Researcher: A tyrosine sits on a helix of the target, with phenylalanines from a 63-residue minibinder clustered around it. The target is a PARP catalytic domain-containing protein from Schleiferilactobacillus, possibly just one domain of it.

Target: MLIIGYHGTSFTNAREIVKYGFSADHFPRWTGDLGSGVYGYIQATDRPFATAEYNAAVYVALKADMHRLKPWSNRPKYGKPKTAVVQFKVDVYEDDVCDFTDYQPYDNFVELKARLGLYIHARMPFSPGASYRDNEDGWLIEYLIQKRLVHDYAVFQMDTYSPFVSRSSNFANGREICVRRLETISNLRLI

Starting binder: RTVPEIMEALRRDPQFAEFLALLDAVAEAEAGDTDSPEGRRRLREAREALRDFLERNRGRLPF

Predicted starting complex, target first:
Amino acid sequence: MLIIGYHGTSFTNAREIVKYGFSADHFPRWTGDLGSGVYGYIQATDRPFATAEYNAAVYVALKADMHRLKPWSNRPKYGKPKTAVVQFKVDVYEDDVCDFTDYQPYDNFVELKARLGLYIHARMPFSPGASYRDNEDGWLIEYLIQKRLVHDYAVFQMDTYSPFVSRSSNFANGREICVRRLETISNLRLI
Amino acid sequence: RTVPEIMEALRRDPQFAEFLALLDAVAEAEAGDTDSPEGRRRLREAREALRDFLERNRGRLPF
Repeated sequence: MLIIGYHGTSFTNAREIVKYGFSADHFPRWTGDLGSGVYGYIQATDRPFATAEYNAAVYVALKADMHRLKPWSNRPKYGKPKTAVVQFKVDVYEDDVCDFTDYQPYDNFVELKARLGLYIHARMPFSPGASYRDNEDGWLIEYLIQKRLVHDYAVFQMDTYSPFVSRSSNFANGREICVRRLETISNLRLI
Repeated sequence: RTVPEIMEALRRDPQFAEFLALLDAVAEAEAGDTDSPEGRRRLREAREALRDFLERNRGRLPF
């Protein structure tokens, strides 16, 4: 199956990605909520979400602006940082996608979180900075894969809520993927 | 794998098995007589053992 993803990042980083491709340097430092890999928004034709391109653009622009305004940042006097969106394609078999929009994977993960959450929380590394995102869910995924208890899927997919995309609801407002296998990614394009 | 199959495999992991044993000890102490000095001591000791395990294992992922 072919998935079209949209990755928001800095303009400088986006140019490097289009020229040289993604690498492990583009993974979240402390894993994301869906584990270690390249993150992007995808189109959800079955949900009333904004477009994947819009979600990626707004997410990264507002996240960069919020970071600039933090008390420890030297960025407030330099204005809003320039951001961009990289469109990419992922070619994978359907059974190599763990789709948390399906109730069975979702309910299994919720149950595993209930049974293992304290253990994972106690053992996971923490970001050294202030973080409202300890990314316990991502560390649970990595733990289960490392123990060979869950298949090492190429892609994890979930409907997520981002306050940077919309602040008016706690309901999911975007469909996200985490791509674990970089060789499945192609057709990188600056938007 | 199903959730029961995953949990069965994890019970064979010595570190996770110790965690489960510590959780069971706390649950047993909580279910017992917590109003007596002996009951309160047993509960305190079970909770301290679990806390010590969690502190010893903090920041030890990935394995």

Modeller: That is Tyr119. Every structure here is computed, and each effect on binding comes from a calculation rather than an experiment. Residues we number above 100 are the target's, and the rest are the binder's.

Researcher: What about phenylalanine 16 to tyrosine, phenylalanine 19 to asparagine and arginine 58 to tryptophan? Both phenylalanines lie against Tyr119, with Phe16 also touching Leu116 and Phe19 touching Leu118. Arg58 rests on Phe126.

Modeller: That design comes out far behind in the prediction, with no reliable placement on the target. A small, polar asparagine probably covers this hydrophobic patch badly, though any of the replacements could contribute.

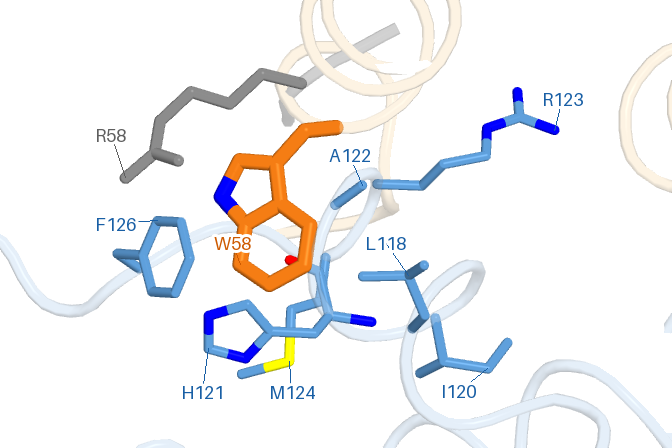
Arginine 58 to tryptophan, overlaid on the earlier pose near Arg123 and Phe126, with the old side chain gray, the new one orange and target residues blue. These views use one predicted model apiece and draw its polar contacts as dashes; only those that persist from model to model count as bonds in the text.

Researcher: Take valine 3 to histidine, alanine 9 to tyrosine and arginine 58 to tyrosine. Val3 fits against Asn108, Glu111 and Leu112, Ala9 grazes Leu149, and Arg58 meets Phe126.

Modeller: The calculation strongly disfavors it and leaves its position uncertain. Histidine may be too bulky and polar for valine's place, but its effect can't be separated from that of the tyrosines.

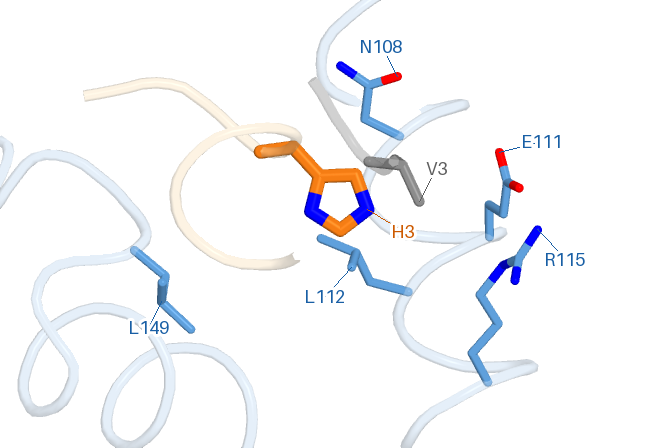
Valine 3 to histidine, superimposed on the earlier pose beside Asn108, Glu111 and Leu112.

Researcher: And methionine 7 to glutamine, arginine 11 to alanine and leucine 61 to proline? Met7 contacts Arg115 and Leu116, Arg11 is near the like-charged Arg115, and Leu61 nestles among Ile120, Arg123, Met124 and Trp139.

Modeller: It is a much poorer predicted binder, with no trustworthy pose. Any relief from charge repulsion may be outweighed by giving up the hydrophobic reach of methionine and leucine.

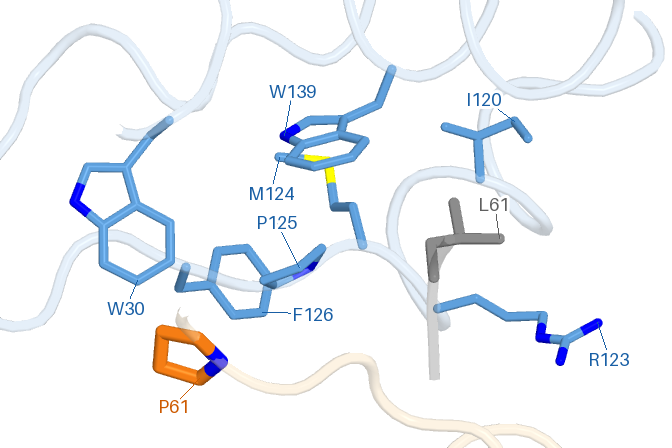
Leucine 61 to proline, overlaid on the earlier pose among Ile120, Arg123, Met124 and Trp139.

Researcher: How about arginine 1 to methionine, phenylalanine 53 to isoleucine and asparagine 57 to tryptophan? The old residues touch Leu149, Tyr119 and Arg123, respectively.

Modeller: The prediction puts this design far behind and cannot place it with confidence. Losing an aromatic partner for Tyr119 could matter, as could crowding from the tryptophan.

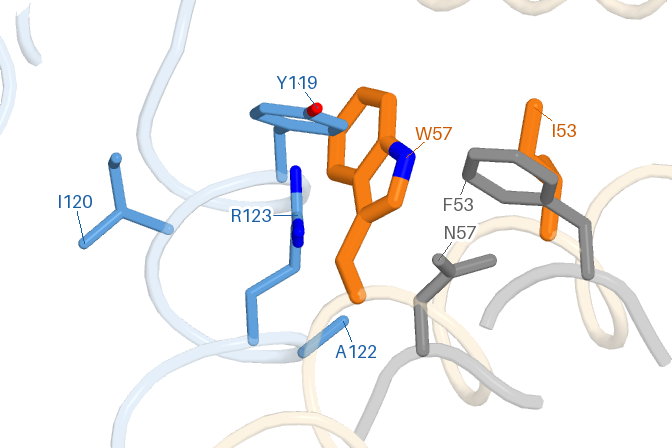
Asparagine 57 to tryptophan and phenylalanine 53 to isoleucine, set on the earlier pose by Tyr119 and Arg123.

Researcher: What does leucine 54 to phenylalanine do alone? The leucine, in the third helix, leans on Leu118 and Ala122.

Modeller: It makes a poorer predicted binder, without a dependable pose. Both side chains are hydrophobic, so shape is the likely problem: a rigid ring may not fit where a branched chain does.

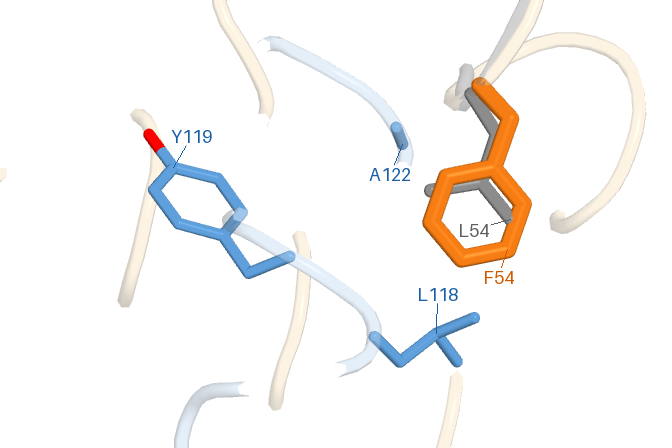
Leucine 54 to phenylalanine, superimposed on the earlier pose near Leu118, Tyr119 and Ala122.

Researcher: And alanine 9 to glutamate, where the alanine only brushes Leu149?

Modeller: It comes out about level in the prediction, so the start remains the running best. Glu9 does rest against Leu149, but this is probably an edge position, where extra contact adds little and the charge can stay in water.

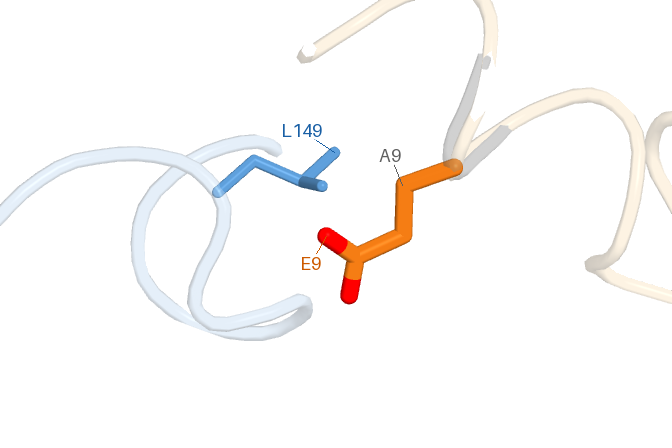
Alanine 9 to glutamate beside Leu149.

Researcher: Consider methionine 7 to phenylalanine, glutamine 15 to glycine and leucine 61 to proline. Met7 lies on Arg115 and Leu116, Gln15 hydrogen-bonds to Arg123, and Leu61 sits in the patch around Ile120 and Trp139.

Modeller: The calculation disfavors it and gives no clear binding arrangement. Glycine loses a side-chain hydrogen bond and loosens the loop, while proline reaches less far than leucine. The cause can't be pinned on one replacement.

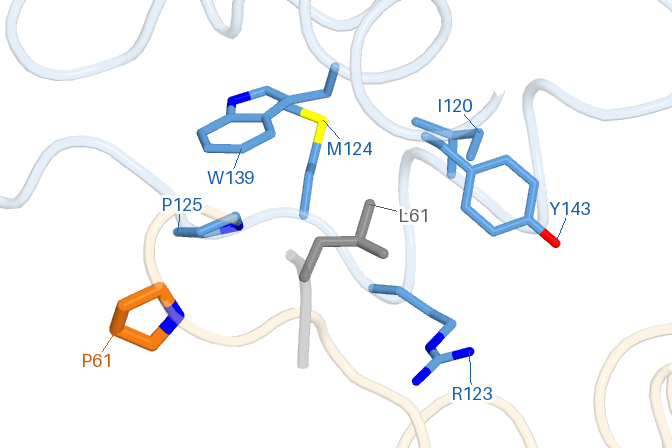
Leucine 61 to proline, laid over the earlier pose near Ile120, Met124 and Trp139.

Researcher: What of phenylalanine 19 to isoleucine, glycine 59 to aspartate and arginine 60 to glutamine? Phe19 covers Leu118 and Tyr119, while Gly59 and Arg60 form backbone hydrogen bonds with the backbone of Arg123.

Modeller: This is a far poorer predicted binder, and its pose is unresolved. Position 19 may need its ring, or the loop may depend on a bend that glycine makes more easily than aspartate.

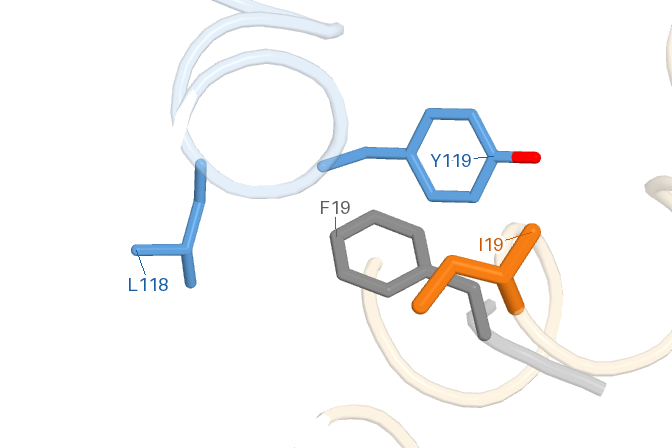
Phenylalanine 19 to isoleucine next to Leu118 and Tyr119.

Researcher: Asparagine 57 lies against Arg123. What happens with asparagine 57 to histidine?

Modeller: The prediction is essentially unchanged, and the replacement isn't kept. His57 only skims Arg123, which suggests that this side-chain contact contributes little.

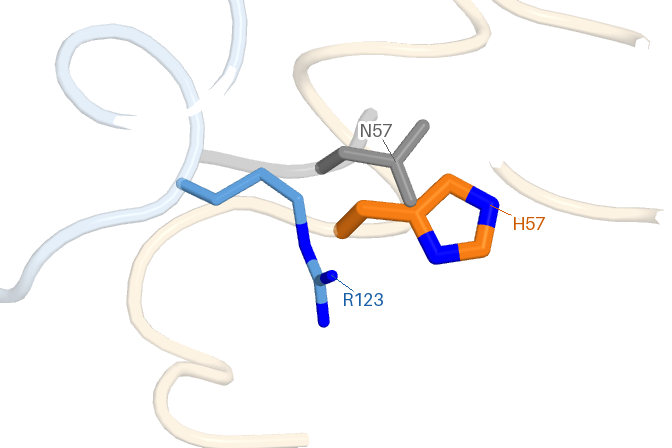
Asparagine 57 to histidine beside Arg123.

Researcher: Suppose we take isoleucine 6 to valine, leucine 10 to isoleucine and leucine 23 to isoleucine. Ile6 contacts Leu112 and Leu149, Leu10 contacts Leu116, Tyr143 and Leu149, and Leu23 hardly reaches Leu118.

Modeller: The design falls behind in the prediction, with its placement in doubt. Valine is shorter than isoleucine, and isoleucine branches closer to the backbone than leucine. Such shifts could leave gaps against the target's leucines, although no replacement is isolated.

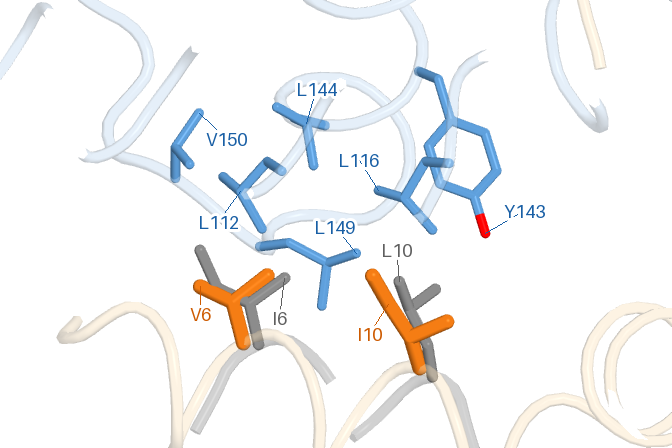
Leucine 10 to isoleucine and isoleucine 6 to valine, facing Leu112, Leu116, Tyr143 and Leu149.

Researcher: What about phenylalanine 19 to tyrosine, alanine 27 to glutamate and proline 62 to leucine? Phe19 sits on Leu118 and Tyr119, Ala27 has no lasting target contact, and Pro62 touches Gln146.

Modeller: The calculation strongly favors this design, and it becomes the running best. Tyr19 packs against Leu116 and Tyr119 and hydrogen-bonds to the backbone of Arg115, which Glu27 just grazes. Leu62 settles among Tyr119, Arg123, Met124 and Tyr143, with a backbone hydrogen bond to Arg123.

Elsewhere, Gln15 leaves Arg123 for hydrogen bonds with Tyr119 and Lys147, and Met7 gains Leu112, while Leu10 loses Tyr143 and Gly59 loses its bond to Arg123. A ring with an added hydroxyl and a better hydrophobic anchor in the tail are plausible reasons for the gain, but the credit belongs to the set.

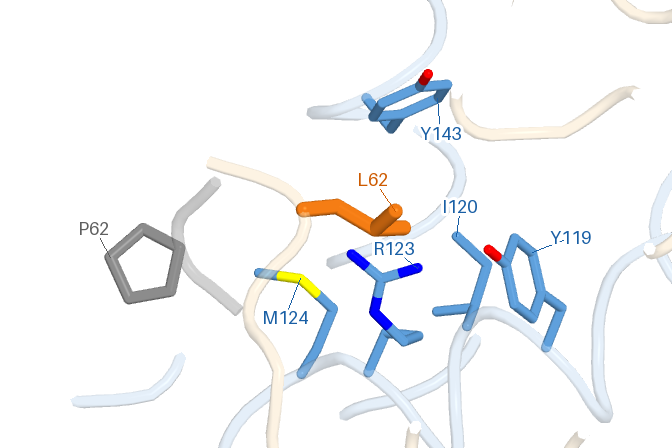
Proline 62 to leucine among Tyr119, Arg123, Met124 and Tyr143, with the old binder overlaid on the new pose.

Researcher: From that design, how does leucine 61 to arginine fare? The leucine now touches Met124 and Pro125.

Modeller: It is a better predicted binder and takes over as the running best. Arg61 keeps the Pro125 contact and makes a backbone hydrogen bond to Arg123. With Leu62 occupying the hydrophobic patch, position 61 may be exposed enough to prefer a polar side chain.

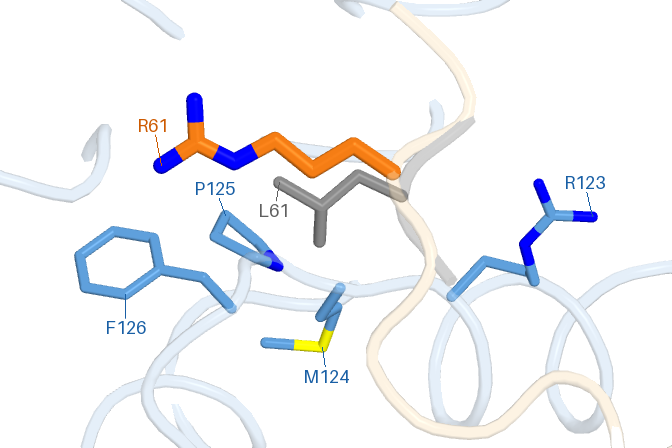
Leucine 61 to arginine near Arg123, Met124 and Pro125.

Researcher: Take methionine 7 to glutamate, glutamine 15 to alanine and arginine 60 to lysine. Met7 spans Leu112, Arg115 and Leu116. Gln15 has a backbone hydrogen bond to Tyr119 and also bonds to Lys147. Arg60 lies against Arg123 and shares a backbone hydrogen bond with it.

Modeller: It comes out far behind in the prediction. Glu7 forms a salt bridge with Arg115 but gives up the leucines, Ala15 scarcely touches Tyr119, and Lys60 keeps only the backbone bond. The salt bridge and some added packing by Tyr19 and Leu62 apparently can't offset the losses.

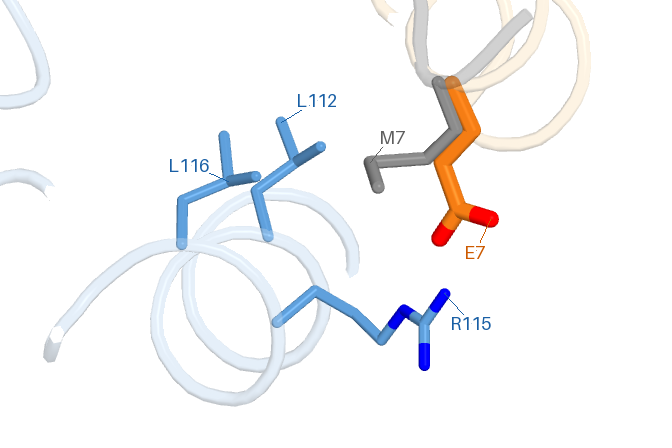
Methionine 7 to glutamate beside Leu112, Arg115 and Leu116.

Researcher: And glutamine 15 to alanine by itself, at that link to Tyr119 and Lys147?

Modeller: That alone is heavily disfavored by the calculation. Ala15 makes no persistent contact, and packing is also lost between Met7 and Leu112, Ala9 and Leu149, and Asp13 and Lys147. Glutamine's long polar side chain seems to help seat the loop and the helix before it. Its loss could account for much of the previous design's drop.

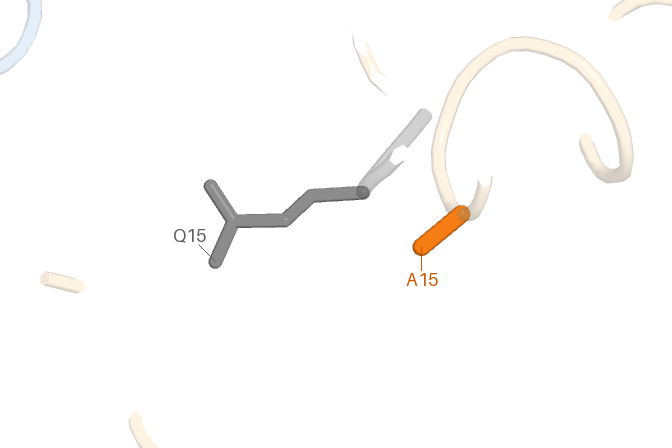
Glutamine 15 to alanine, with the old binder superimposed on the new pose and no target residue near enough to draw.

Researcher: How about arginine 11 to tyrosine, arginine 61 to alanine and leucine 62 to phenylalanine? Arg11 is close to Arg115, Arg61 contacts Arg123 and Pro125, and Leu62 sits among Tyr119, Arg123 and Tyr143.

Modeller: The result is a much poorer predicted binder. Tyr11 hydrogen-bonds to Arg115, and Ala61 retains the backbone bond to Arg123 but loses Pro125. Phe62 trades Tyr119 for Ile120, and Met7 slips off Leu116. The larger ring may shift the whole binder, though the other replacements could share the blame.

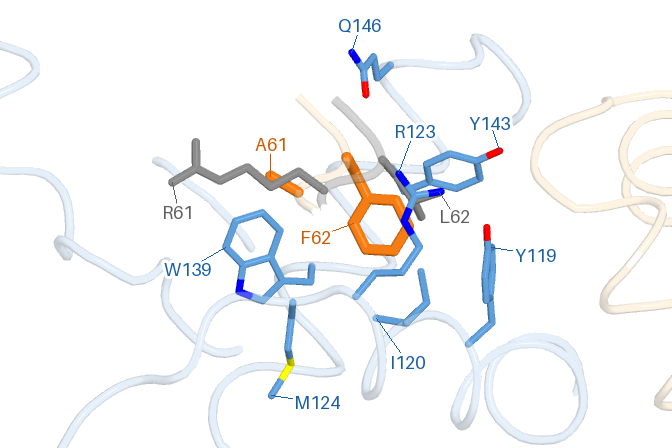
Leucine 62 to phenylalanine and arginine 61 to alanine, near Tyr119, Ile120, Arg123 and Tyr143.

Researcher: What of leucine 23 to phenylalanine, arginine 60 to lysine and arginine 61 to proline? Leu23 now rests on Arg115. Both arginines have backbone hydrogen bonds to Arg123, with Arg60 also lying against it and Arg61 against Pro125.

Modeller: This design comes out ahead in the prediction and becomes the running best. Phe23 stays on Arg115, Lys60 keeps its backbone bond, and Pro61 touches Pro125. Phe16 gains contact with Lys147, and Leu62 regains a backbone bond to Arg123.

An aromatic face suits arginine's flat, charged end, and proline may stiffen the tail, but neither effect is isolated. The earlier proline designs lacked Leu62, so they may have removed an anchor that position 61 no longer has to supply.

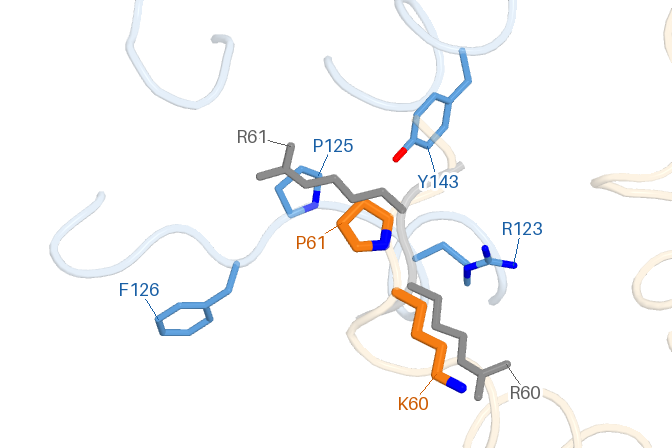
Arginine 61 to proline and arginine 60 to lysine, beside Arg123 and Pro125.

Researcher: Which design is best overall?

Modeller: That last one, a far better predicted binder than the start, with a confidently modelled interface. It carries forward Tyr19, Phe23, Glu27, Lys60, Pro61 and Leu62.

Final binder: RTVPEIMEALRRDPQFAEYLALFDAVEEAEAGDTDSPEGRRRLREAREALRDFLERNRGKPLF

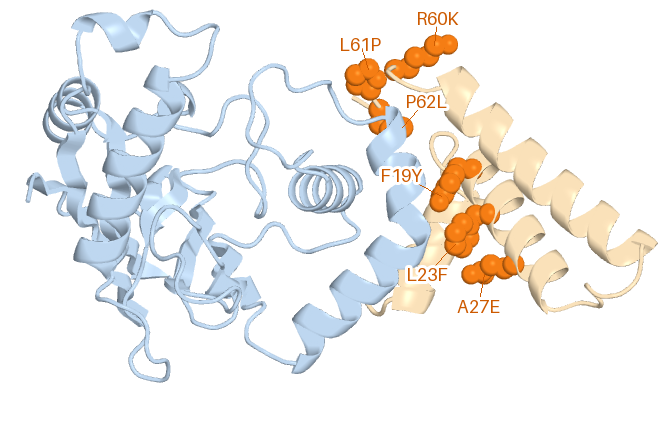
The whole final complex, with the target pale blue, the binder pale orange and side chains that differ from the start as orange spheres.

Researcher: So what does this target want from a binder?

Modeller: The predictions favor closely fitted hydrophobic side chains at binder positions 3, 6, 7 and 10, along Leu112, Leu116 and Leu149. Around Tyr119 they favor aromatics at 16, 19 and 53, with tyrosine at 19 also reaching the backbone of Arg115. The best tail hydrogen-bonds through its backbone to Ala122 and Arg123 and sets Leu62 and Phe63 against Tyr143 and its neighbors.

The clearest evidence, from single replacements, favors glutamine over alanine at 15, leucine over phenylalanine at 54, and arginine over leucine at 61 once Leu62 is present. Proline also fits at 61 in that setting, and positions 9 and 57 tolerate some change. More tentatively, the predictions argue against removing the rings around Tyr119, enlarging Leu62, or trading hydrophobic packing for a salt bridge to Arg115.